Student: The target is the toxin ParE from Planctomycetia: MSKRKPTTVRVHLTERALRDIAQIEQYSIEQFGKATAKRYLSDLEAAIHRLAEHPGLLTQTTDFHPSLHFYRSGRHVLVCDRQADGIVILTLLHATMDIPERLSELEPTLRAETELLNRKLQQAKKSSD

The starting minibinder is: MVIFKNADEAIRFFKKNGSGAAESKEEAKEYIKQLEEFVKKEKDPKVIRYLKIIIRFIKLMYQ

Predicted complex (target, then binder):
Amino acid sequence: MSKRKPTTVRVHLTERALRDIAQIEQYSIEQFGKATAKRYLSDLEAAIHRLAEHPGLLTQTTDFHPSLHFYRSGRHVLVCDRQADGIVILTLLHATMDIPERLSELEPTLRAETELLNRKLQQAKKSSD
Amino acid sequence: MVIFKNADEAIRFFKKNGSGAAESKEEAKEYIKQLEEFVKKEKDPKVIRYLKIIIRFIKLMYQ
């Protein structure tokens, strides 16, 4: 018998993704004001929550590493690493970018960042034991 | 809406403006139609791959 909320997967953000979000917030405040920026960030947080509940919303392409998955929030594409038990948000790319070229440049770096995050998560788990 | 003469013109446009360049879902569908026609005619596999990736991200942005 379950009284729990729907099953969700873990969602982790890399340092790069956090910096991207901070830059999006700052740019949005400067261009559109604090109220608009707050709404945009709230929509982004809602998108992340939806992905945790429905990871099948992520889309895959065969043009890059098979674990790379994508989801649109507003004018940004979330670039994610889809793992068996969770999602790692690697970066956010704006719709006006040359996304294919940018991903080709970033892909090796994004894989390394995923590995670093996984090591940190494993170290934190050992320490909490 | 831009009507592209060939694949090279379309690629230059989307490199400059991004896959989110369309002003509406209707315009995005017309861009996809033009790009799909170029894919059918194109022989260079690198160009075909790039066109297909552009199409996928237009679909993502305007789904």

All structures and binding outcomes here are computed rather than measured.

What does the binder substitution L60A do?

Tutor: L60, in the binder's third helix, rests against target R72 and V77, and its backbone hydrogen-bonds to R72. The mutant ranks lower and has no reliable predicted pose. Alanine is probably too short to cover this patch.

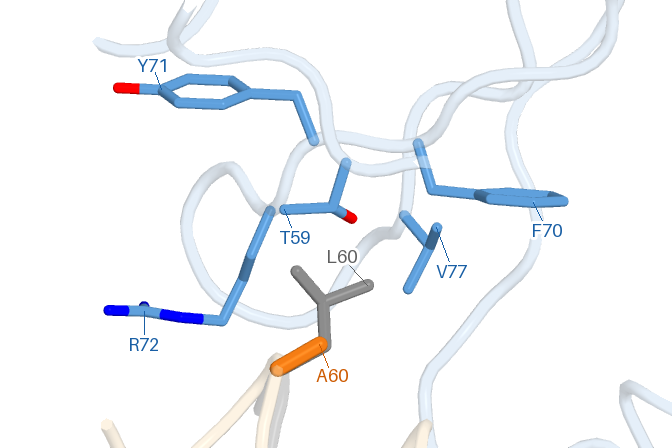
L60A is overlaid on the earlier pose near target R72 and V77, with the old side chain gray, the new one orange and target residues blue. Only one of the repeated predictions is pictured each time, with dashes for its possible hydrogen bonds; the text counts only contacts that most of the models share.

Student: What about F57W?

Tutor: F57 sits among the target's hydrophobic F70, I99 and L103. Tryptophan is predicted to weaken binding. The mutant cannot be placed with confidence, so it is only an inference that the larger ring fits poorly.

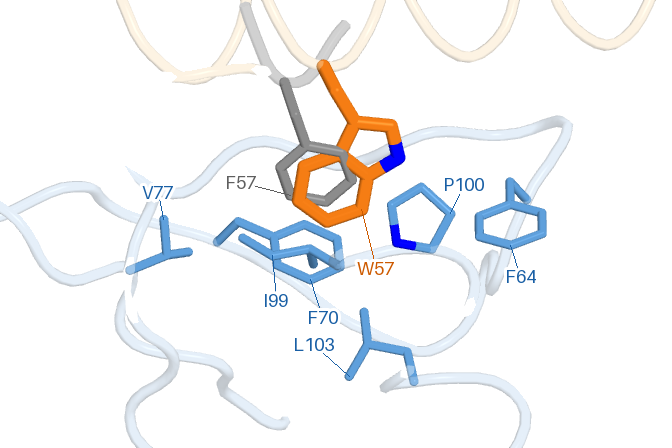
F57W is shown with target F70, I99 and L103.

Student: And L60F together with Y62Q?

Tutor: L60 covers target R72 and V77, while binder Y62 only grazes target R75. The pair underperforms in silico, so the starting sequence remains the working design. There is no dependable pose, and neither substitution can be blamed alone.

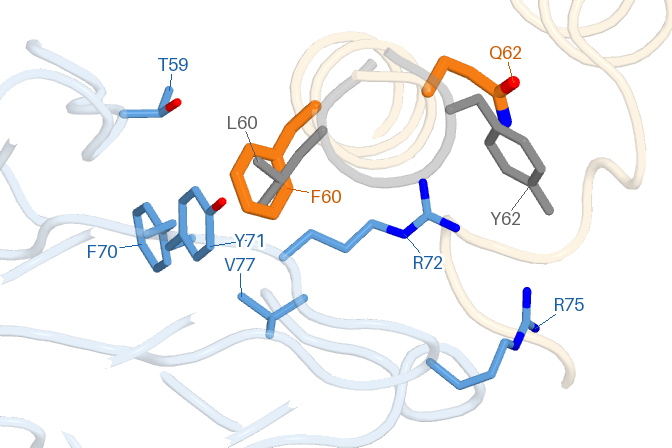
L60F and Y62Q appear beside target R72, R75 and V77.

Student: What happens with R56F?

Tutor: R56, also in the third helix, hydrogen-bonds to target T61 and forms a salt bridge with D63. The mutant ranks far higher and becomes the working design. The ring lies against target T59, Q60, T61 and F70, and binder F57 shifts from target L103 toward F64 and P100. Burying this surface seems to be worth more than arginine's polar bonds, which compete with water.

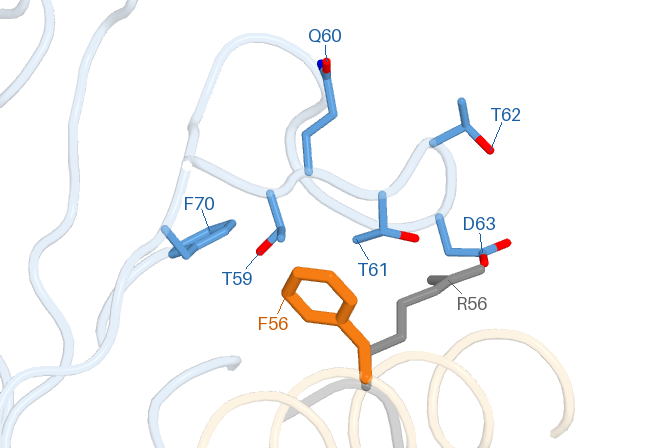
R56F is shown with target T59, Q60, T61, D63 and F70.

Student: How does M61Y fare?

Tutor: M61, near the binder's C-terminus, nestles against target R72, R75 and A95, with a backbone hydrogen bond to R72. The predicted effect is strongly negative. Tyrosine touches target R72, V77 and A95 and bonds to the A95 backbone, but loses the R72 bond and the R75 contact. Flexible, nonpolar methionine may fit better than a rigid ring with a polar tip.

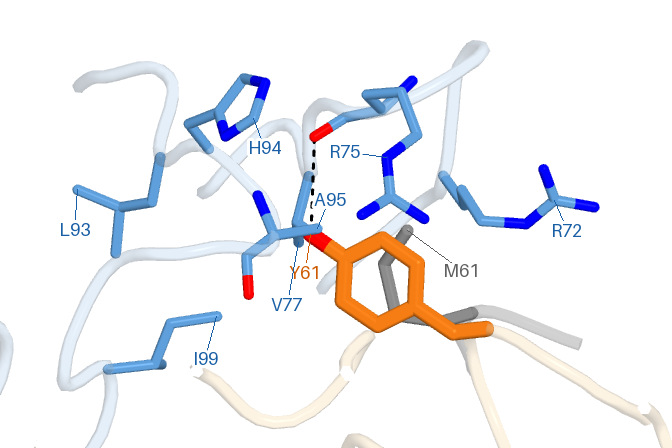
M61Y appears among target R72, R75, V77 and A95.

Student: What does Y50R do?

Tutor: Binder Y50 hydrogen-bonds to target D98 and leans on P100. Predicted binding is about the same, and the working design keeps tyrosine. Arginine forms a salt bridge with D98, which may offset the lost contact with P100.

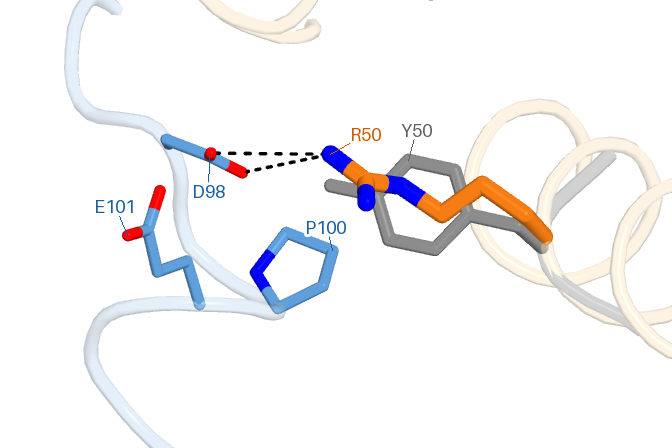
Y50R is shown near target D98, P100 and E101.

Student: And F56L?

Tutor: F56 spans target T59, Q60, T61 and F70. Leucine is predicted to diminish binding sharply. Of those four it reaches only F70, suggesting that the smaller side chain leaves the target's loop uncovered.

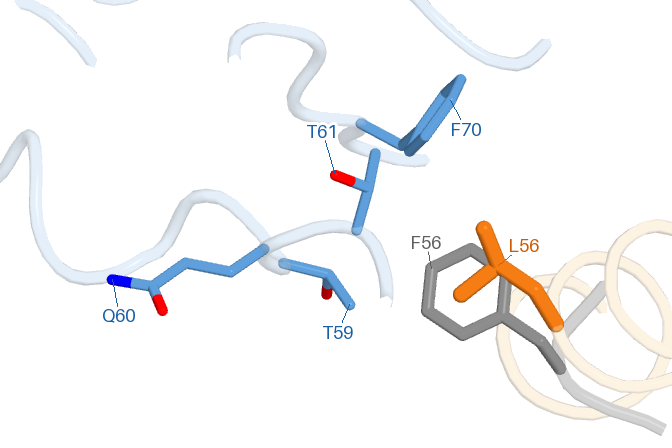
F56L appears with target T59, Q60, T61 and F70.

Student: What about K15L?

Tutor: K15, in the binder's first helix, forms salt bridges with target D98 and E101. This mutant ranks far lower, and no trustworthy pose emerges. The likely cause is the loss of a positive charge facing an acidic patch.

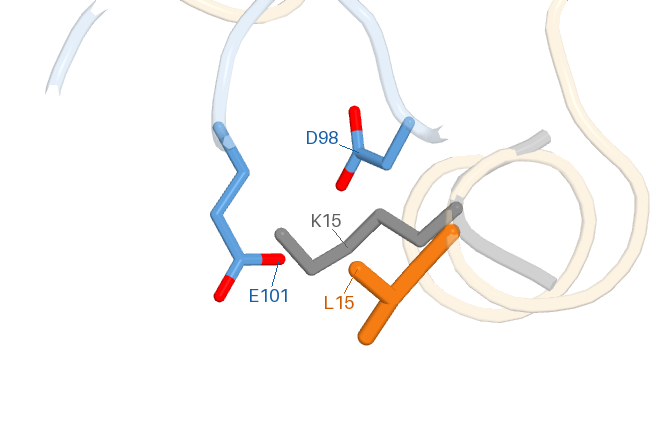
K15L is shown beside target D98 and E101.

Student: How does F56S compare?

Tutor: It removes the ring that covers target T59 through T61 and F70. The mutant underperforms by a wide margin in silico. Serine merely brushes T61 and is presumably too small to replace that packing.

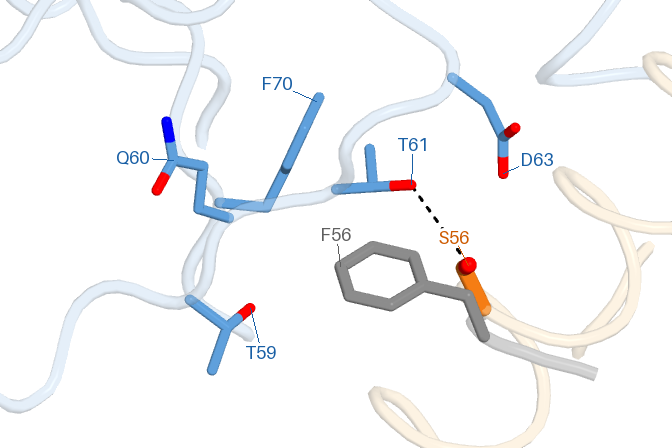
F56S appears near target T59, Q60, T61 and F70.

Student: What happens with S19P?

Tutor: S19 lies in a binder loop and makes a backbone-to-backbone hydrogen bond with target A95. Proline is predicted to strengthen binding and joins the working design. That bond disappears, but the ring now meets target I99. The added hydrophobic contact, perhaps with a stiffer loop, could explain the gain.

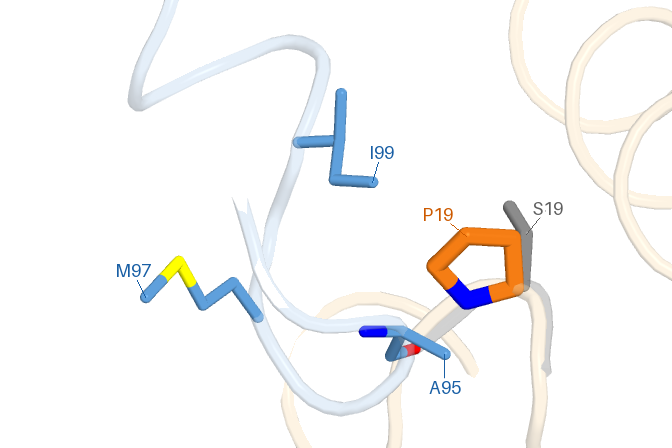
S19P is shown with target A95, M97 and I99.

Student: What about F56L combined with M61F?

Tutor: F56 covers target T59 through T61 and F70, while M61 touches target R72, R75 and A95. The pair ranks about level with the working design and is not kept. Here L56 reaches target T61, F64 and F70, and F61 contacts target R72, R75, H76, V77 and A95. Broader packing at 61 may compensate for leucine, but leucine also sits differently and the binder now carries P19, so the contributions cannot be separated.

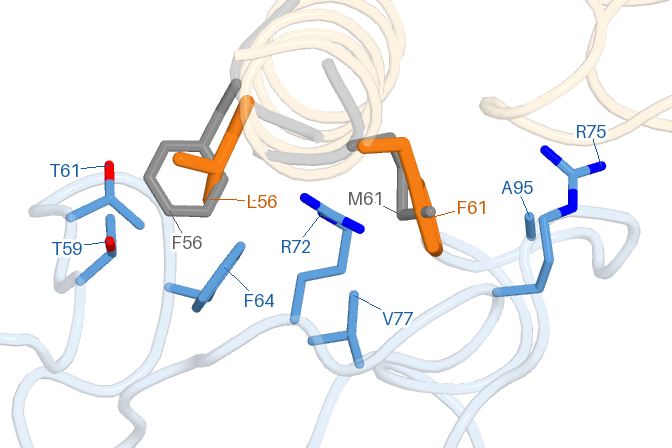
F56L and M61F appear with target T61, F64, R72, R75, V77 and A95.

Student: And G20E?

Tutor: G20, in the binder loop, uses its backbone to hydrogen-bond with target R75 and A95. The predicted effect is negative. Glutamate keeps the A95 bond and touches both residues, trading the backbone bond to R75 for a salt bridge. These contacts do not readily explain the drop, though the loop may need a shape that glycine adopts more easily.

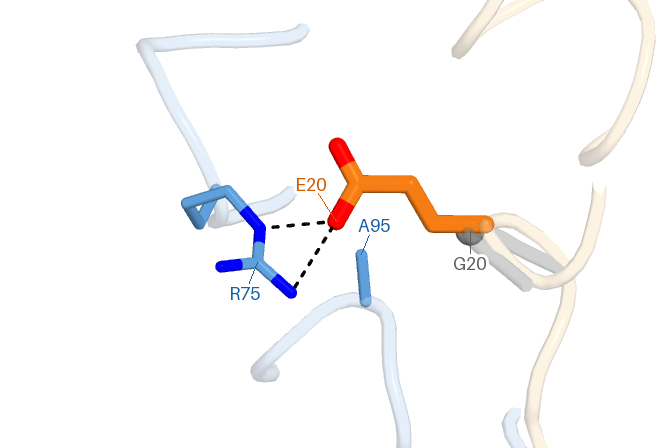
G20E is shown beside target R75 and A95.

Student: What do F57L and M61Y do together?

Tutor: In the working design, F57 touches target F64, F70 and I99, and M61 meets target R72, R75 and A95. The pair is predicted to weaken binding greatly, and its pose is uncertain. M61Y was already costly alone, so this says little about leucine at 57.

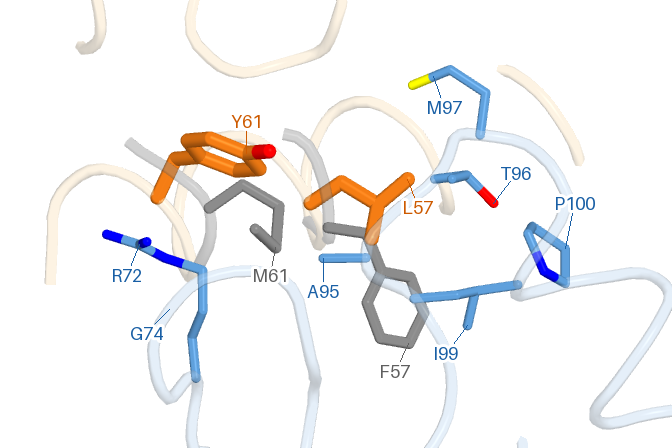
F57L and M61Y appear near target R72, A95, I99 and P100.

Student: How about M61D?

Tutor: M61 lies along two target arginines, R72 and R75, as well as A95. Aspartate ranks far lower. It forms a salt bridge with R72 but loses the backbone bond and the contacts with R75 and A95. Arginines have long hydrocarbon stems, and covering these apparently matters more here than pairing a charge.

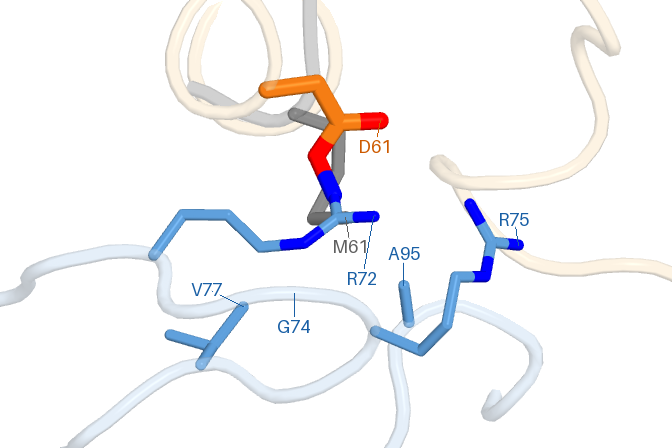
M61D is shown among target R72, R75, V77 and A95.

Student: What about I53L with F56Y?

Tutor: Binder I53 rests on target F64 and P100, and binder F56 on target T59 through T61 and F70. The pair outperforms the working design in silico, and both substitutions are carried forward. L53 keeps its position's contacts and adds target D63. Y56 retains ring contacts with target Q60, T61 and F70 while hydrogen-bonding to both the backbone and side chain of T59. Those bonds plausibly help, but neither substitution is assessed alone.

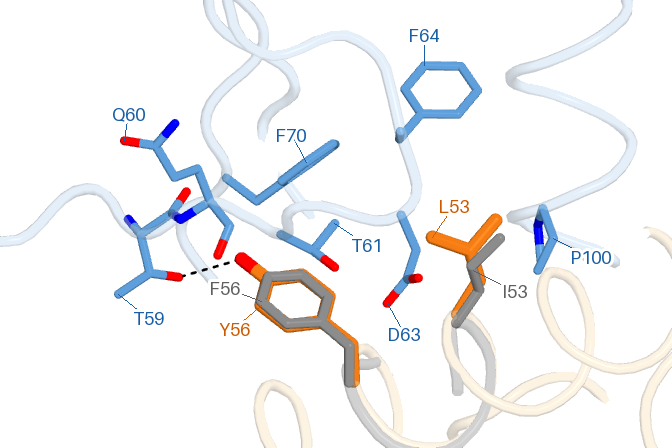
I53L and F56Y appear with target T59, Q60, T61, D63, F64, F70 and P100.

Student: What does M61Y do in this background?

Tutor: M61 still touches target R72, R75 and A95, with its backbone bonded to R72. Tyrosine is again predicted to diminish binding sharply. This time it preserves those contacts, but binder G20 and L60 lose their backbone bonds to target R75 and R72, respectively. Accommodating tyrosine may disturb the hydrogen bonds around these arginines.

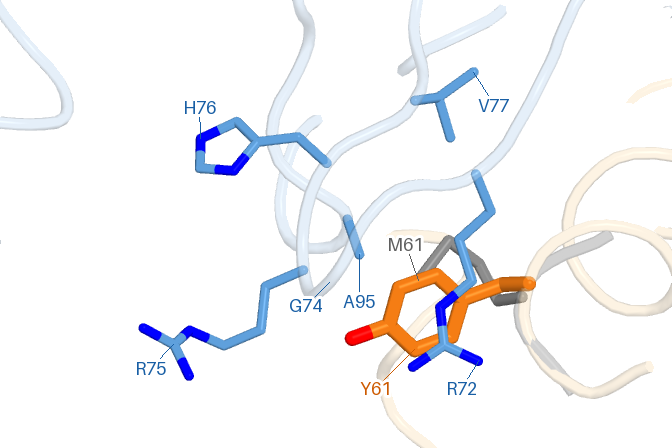
M61Y is shown with target R72, R75, H76, V77 and A95.

Student: Which design ranks highest overall?

Tutor: The one carrying S19P, I53L and R56Y relative to the start. It ranks far higher than the starting minibinder and has a confidently predicted interface: MVIFKNADEAIRFFKKNGPGAAESKEEAKEYIKQLEEFVKKEKDPKVIRYLKLIIYFIKLMYQ

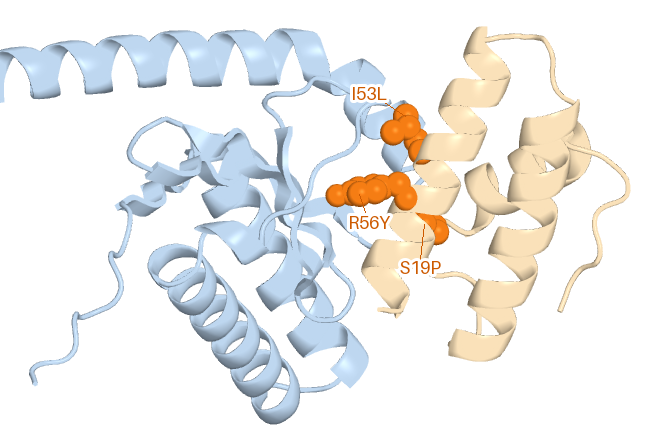
The whole final complex shows the target in pale blue and the binder in pale orange, with side chains that differ from the start as orange spheres.

Student: So what does this target want from a binder?

Tutor: The predictions favor a largely hydrophobic face on the binder's third helix. Position 56 does best with an aromatic ring across target T59 through T61 and F70, and the top design pairs tyrosine there with leucine at 53. Phenylalanine suits position 57, against target F70, V77, I99 and L103. Leucine at 60 and methionine at 61 cover the region around target R72 while their backbones bond to it.

At the target's acidic D98, the predictions favor lysine at binder position 15 and accept tyrosine or arginine at 50. In the binder loop, they prefer proline at 19 against target I99 and glycine at 20 beside target R75 and A95.

They argue against alanine at 60, tryptophan at 57, leucine at 15, glutamate at 20, and tyrosine or aspartate at 61. At 56 they disfavor arginine and serine, and leucine holds level only in a mutant that also carries F61 and P19.